Scientist: How does a small protein grip a surface where greasy strands lie beside loops full of polar backbone groups? That is the problem at this site on an MBL fold metallo-hydrolase from Pseudomonas.

The target is: MVITHLHADHVGWNTTWKDGRWEPTFPNATYHFPKDDFDFCHQGKNKEGGVIDVFGESFFDSVMPIVDAGLARMMVPGEEVADCLQVQAAPGHSPGQVIFKVRSGNEEGIFCGDILHSPVQIVRPDINSGYCIWEDTARQTRLAFLNEAADSGALILPVHFGEPHCGFIRRQGEGFRFEAAHW

The starting minibinder is: MRLILVASPPSSATASVDIDDDDSEDGLTERLRRVVDAFRRNLRDAGGSPASVGMVLVLEPPQ

Colleague: It has to cover the hydrophobic side chains while finding partners for the polar groups it buries. All structures and binding effects here are computed, not measured.

Scientist: Does P9->R/S12->P/V56->N strengthen or weaken the complex?

Colleague: It is predicted to strengthen it, and all three changes are carried forward. On the binder's third strand, V56 only rests against target M1 and H10, whereas N56 hydrogen-bonds to the H10 backbone. In the binder's loop, R9 trades proline's contacts with target G12 and W13 for D9, and neighbouring S8 gains backbone bonds to G12 and W13. Position 12 makes no lasting contact. The new bonds may explain the gain, though no change is isolated.

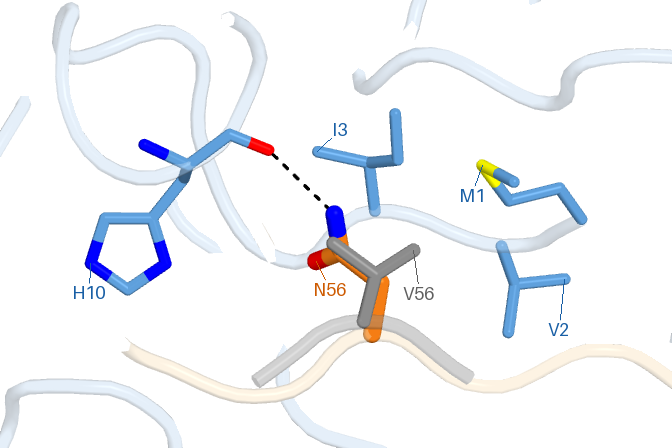
V56->N near target M1, V2, I3 and H10, with the old side chain gray, the new one orange and target residues blue. Here and below, any dashes link polar atoms that lie close in one sampled model; only those that persist from model to model count as bonds in the text.

Scientist: Consider V36->L. Does it raise, lower or preserve binding?

Colleague: It roughly preserves predicted binding, so V36 stays. From the binder's helix, leucine keeps valine's contact with target L157 and also reaches H165 and C166. There seems to be room for it, but little reward.

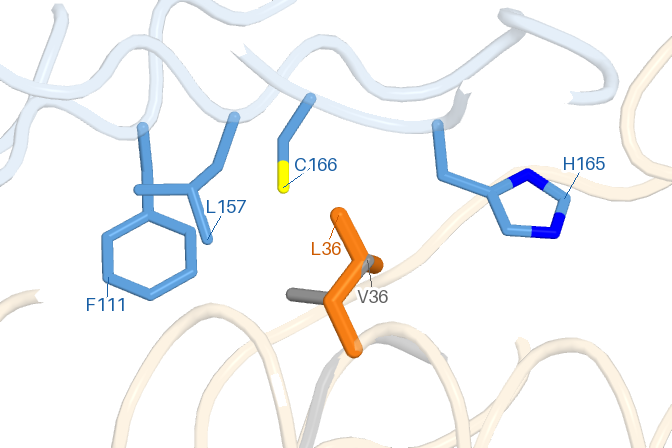
V36->L beside target F111, L157, H165 and C166.

Scientist: What does R9->F/V36->W/P50->R/L57->Y do to target engagement?

Colleague: Much weaker engagement is expected. Binder W36 and Y57 touch more of the target, but F9 loses target D9, and R50 gives up proline's hold on target H160 and F161. Binder S8 also loses its backbone bonds. Those loop losses may outweigh the added bulk.

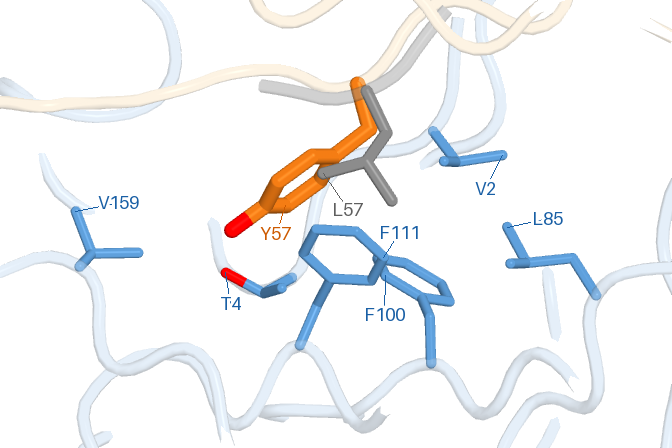
L57->Y among target V2, L85, F100, F111 and V159.

Scientist: Is the I19->E/L32->H/L59->K variant worse at binding than the best design so far?

Colleague: Yes, far worse in the prediction, which finds no reliable placement for it. Binder I19 normally covers target C84, L32 covers F111 and L157, and L59 covers V81, A82, C84 and L85. Putting polar or charged groups on all these greasy patches probably costs water contacts that nothing replaces.

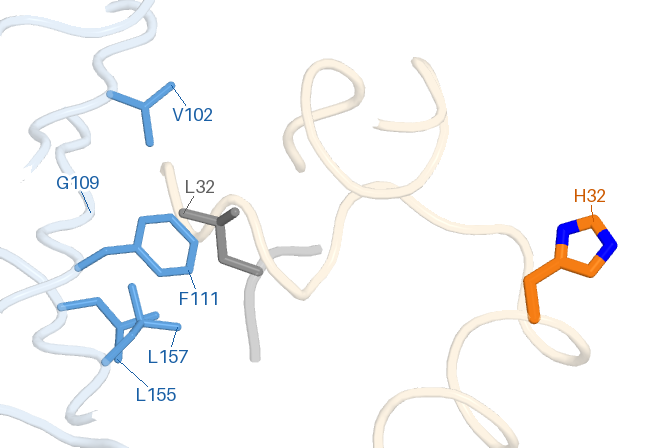
L32->H, laid onto the earlier design's pose, near target V102, F111, L155 and L157.

Scientist: Does R33->Y make the complex stronger or weaker?

Colleague: Stronger, by prediction, and Y33 joins the best design so far. This helix position keeps arginine's contacts with target C166, A181 and W183 and adds H165, while binder D37 gains a hydrogen bond to H165. An aromatic ring plausibly suits this partly nonpolar surface better than a flexible, charged chain.

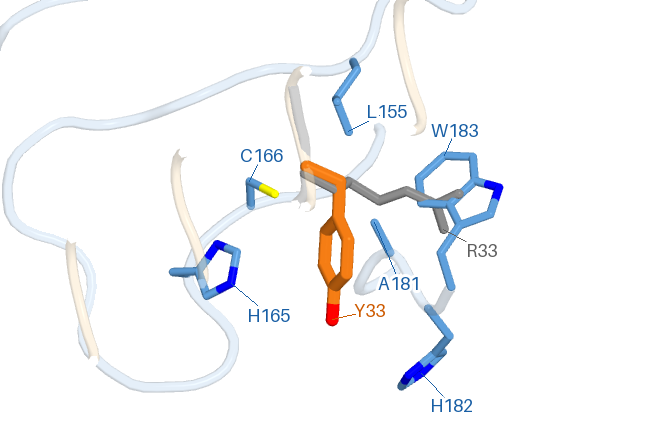
R33->Y beside target H165, C166, A181 and W183.

Scientist: Take R9->N/L32->V/R44->A/V53->A. Does binding rise, fall or hold?

Colleague: Predicted binding falls sharply. Binder N9 loses target D9, and S8 loses its bonds to D9 and G12. Binder V32 still reaches target F111 and L157, though the shorter side chain may fill the space less well. Positions 44 and 53 had only glancing contacts to lose.

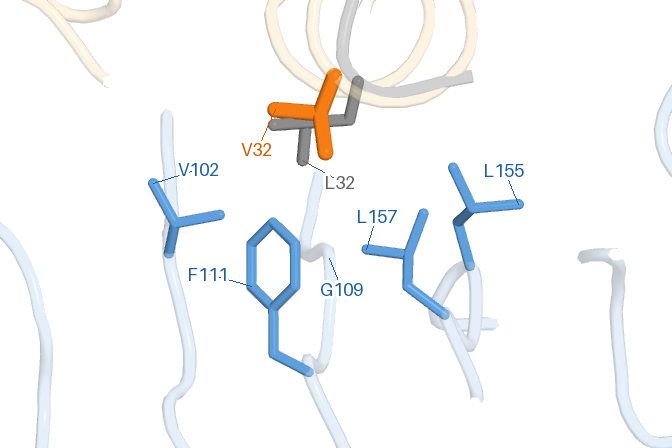
L32->V near target V102, F111, L155 and L157.

Scientist: Predict the consequence of E30->S/Y33->Q/R40->L.

Colleague: Probably weaker engagement. Along the binder's helix, S30 no longer reaches target W183, and Q33 loses H165 while gaining a bond to the H182 backbone. Binder R40 donates hydrogen bonds to the backbone of target P158, V159 and F161, which leucine's side chain cannot do. That is a plausible cost, though not tested alone.

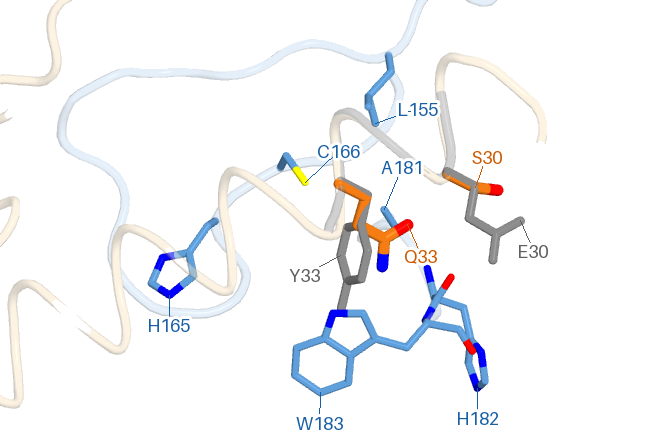
Y33->Q and E30->S near target H165, C166, H182 and W183.

Scientist: Does the V53->T variant bind worse than the best design so far?

Colleague: No, it is predicted to be about equivalent, and V53 stays. Either side chain merely grazes target H160 from a binder loop, so a hydroxyl probably has little to gain or disturb.

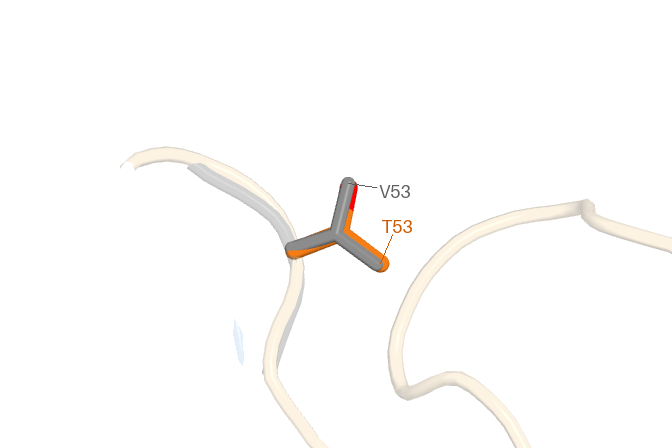
V53->T, with no target residue close enough to be drawn.

Scientist: Would E30->F/Y33->I/L57->F strengthen or weaken the complex?

Colleague: It weakens the modelled complex greatly. Binder F30 still meets target W183, and F57 keeps its backbone pairing with target V2 while its side chain shifts from V2 to F100. Binder I33 gains target L155 but loses H165, as does binder D37. Losing H165 may matter, but the contacts don't fully explain so large a drop.

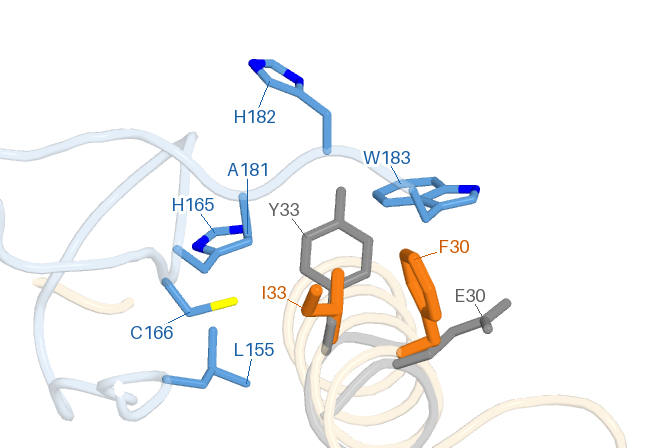
Y33->I and E30->F near target L155, H165, A181 and W183.

Scientist: Consider S8->H/L32->F/D37->W. Is binding raised, lowered or preserved?

Colleague: It is predicted to be much lower, with no dependable bound arrangement. Binder S8 had nestled against target D9, H10, G12 and W13, L32 against F111 and L157, and D37 against H165. All three become larger rings, so crowding is a reasonable guess.

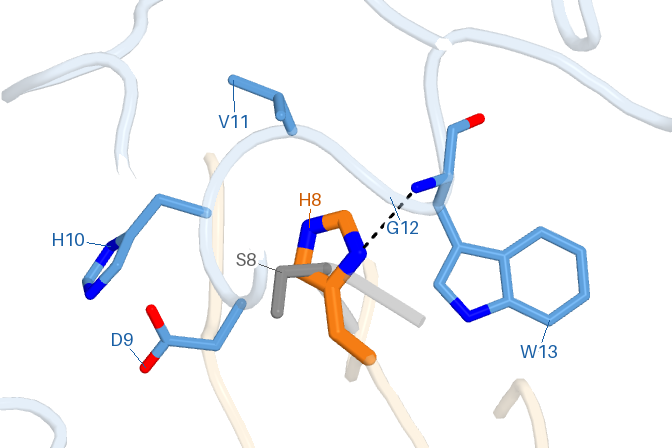
S8->H beside target D9, H10, G12 and W13.

Scientist: What should R40->K do to engagement?

Colleague: Probably no real change, so R40 stays for now. Lysine makes the same modelled bonds to the backbone of target P158, V159 and F161, and also lies along H165. Either long, positive donor seems to satisfy those carbonyls.

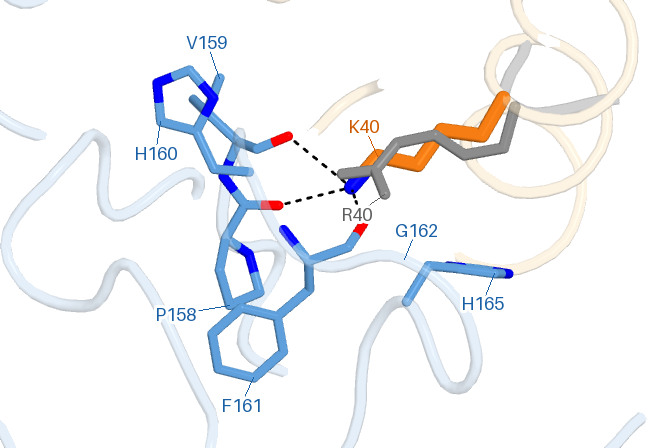
R40->K beside target P158, V159, F161 and H165.

Scientist: Is R9->W/P10->Y/L28->D a worse binder than the best design so far?

Colleague: Yes, it is predicted to be worse. The binder's new loop aromatics keep the contacts with target D9 and W13. On the helix, however, L28 spans target V102, R103, S104 and E107, while D28 reaches only S104. Its hydrogen bond there may not repay the lost coverage, especially with acidic E107 nearby.

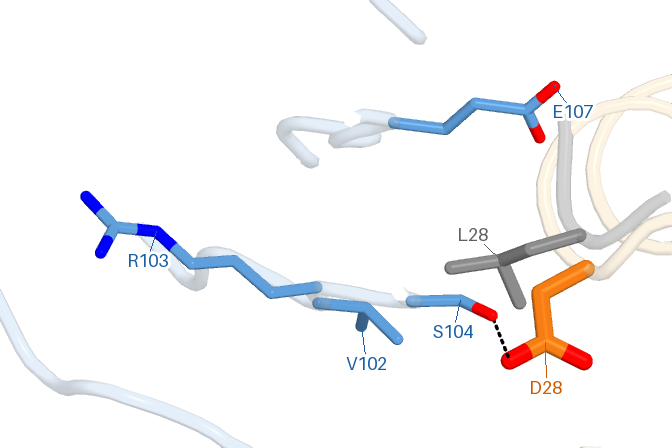
L28->D near target V102, R103, S104 and E107.

Scientist: Does S8->G/T29->A/D37->E/R40->K strengthen or weaken the complex?

Colleague: It strengthens the predicted complex, and all four changes are kept. Binder G8 sheds serine's contacts with target D9 and H10 but retains the backbone bonds to G12 and W13, and binder S11 gains one to W13. Binder A29 gives up bonds to target E107 and picks up W183. Binder E37 still bonds to target H165, despite sitting near the like-charged E163, and binder R44 now bonds to H165 too. K40 preserves arginine's bonds and was neutral alone, so the gain probably involves the other changes.

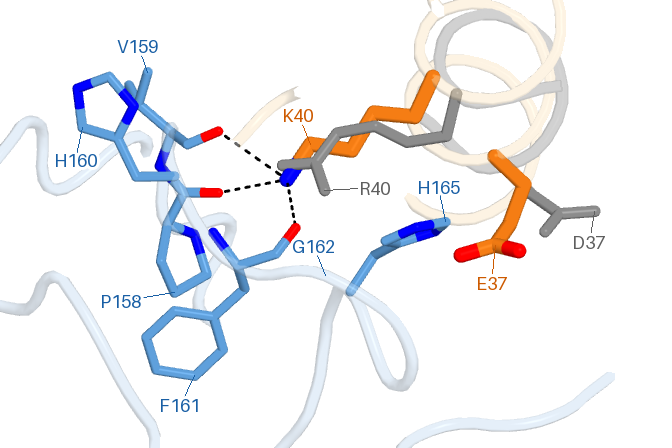
R40->K and D37->E near target P158, V159, F161 and H165.

Scientist: Take S11->F/L32->F/Y33->V/L57->M. Does it raise, lower or preserve binding?

Colleague: It lowers predicted binding a great deal. Binder F11 loses the bond to target W13, and G8 loses its backbone pairing. Binder V33 drops target A181 and H182, and M57 drops F100. Binder F32 adds target V102 and G109, but perhaps its bulk unsettles the fit elsewhere.

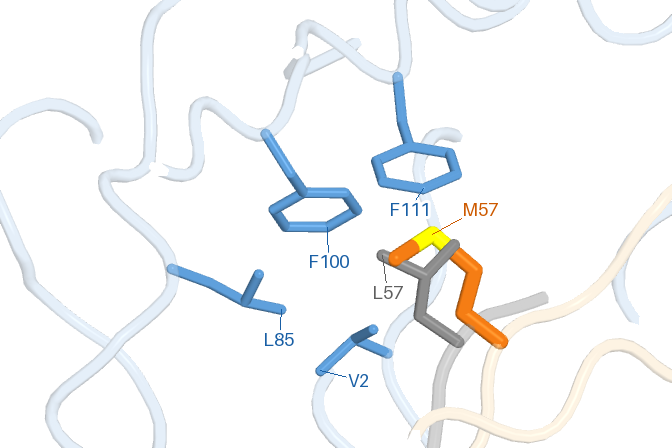
L57->M among target V2, L85, F100 and F111.

Scientist: Predict the effect of G8->S/E30->R/R44->E/G48->L on engagement.

Colleague: Probably weaker engagement. Binder S8 regains target D9 and H10 but loses the G12 bond, and binder S11 lets go of W13. Binder E44 loses arginine's bond to target H165. Binder R30 still meets target W183, and L48 makes no lasting contact. Either the loop or position 44 could be responsible.

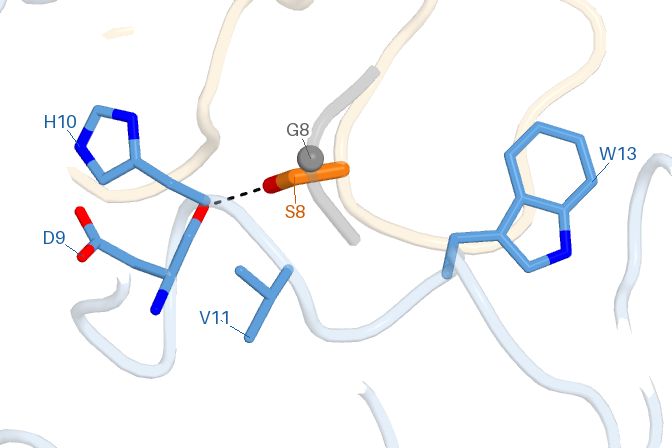
G8->S beside target D9, H10, V11 and W13.

Scientist: Is the G8->A/A51->I/S52->R variant worse than the best design so far?

Colleague: Yes, its predicted binding is worse. Binder I51 gains a backbone bond to target H160, and R52 only brushes the surface, as serine did. Binder A8 touches target H10, but the G12 bond and binder S11's bond to W13 vanish again. The repetition suggests that, in this design, even a small side chain at position 8 shifts the loop.

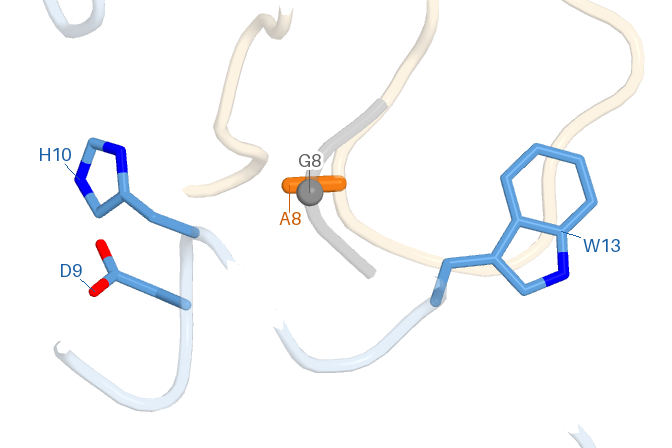
G8->A beside target D9, H10 and W13.

Scientist: Does L59->Y strengthen or weaken the complex?

Colleague: It is expected to weaken it. On the binder's third strand, tyrosine keeps target V81 and A82, reaches V2 and hydrogen-bonds to the target's H32, but leaves C84 and L85. Leucine's compact, branched shape apparently suits that hydrophobic patch better, even without a hydrogen bond.

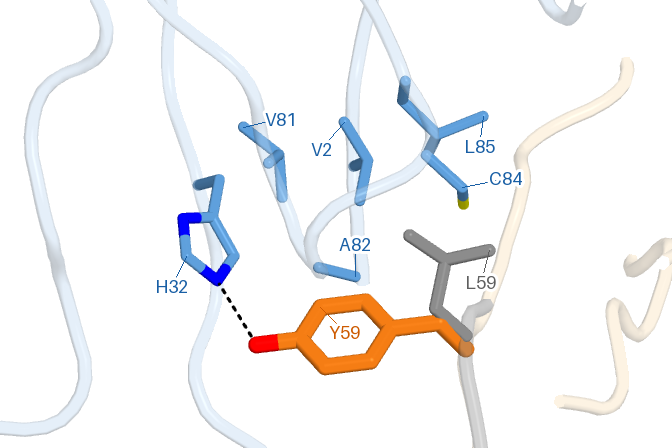
L59->Y near target V2, H32, V81, A82, C84 and L85.

Scientist: Which design is best overall?

Colleague: The one combining P9->R/S12->P/V56->N, R33->Y and S8->G/T29->A/D37->E/R40->K. It is predicted to bind far better than the start, with a confidently modelled interface.

Its sequence is: MRLILVAGRPSPATASVDIDDDDSEDGLAERLYRVVEAFKRNLRDAGGSPASVGMNLVLEPPQ

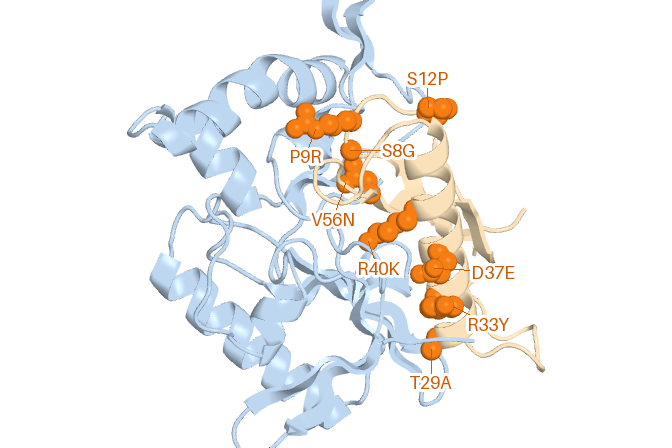
The whole final complex, with the target pale blue, the binder pale orange and side chains that differ from the start as orange spheres.

Scientist: So what does this target want from a binder?

Colleague: The predictions favor aliphatic side chains over its greasy strands: binder L28 at target V102, L32 at F111 and L157, I19 at C84, and L59 at C84 and L85. Binder L57 covers target F100 and F111 while pairing its backbone with V2. Valine or leucine serves at position 36, and tyrosine is favored at 33, beside target W183.

Against the target's polar groups, they favor lysine or arginine at binder position 40 for the backbone around V159, E37 and R44 for H165, and N56 for H10. Glycine at 8 appears to let the binder's loop lie against target G12 and W13.

They disfavor charges on the hydrophobic patches, bulk at binder position 8, and rings in place of leucines 32, 57 and 59. Most of that comes from combined changes, so the firmest single preferences are tyrosine over arginine at 33 and leucine over tyrosine at 59.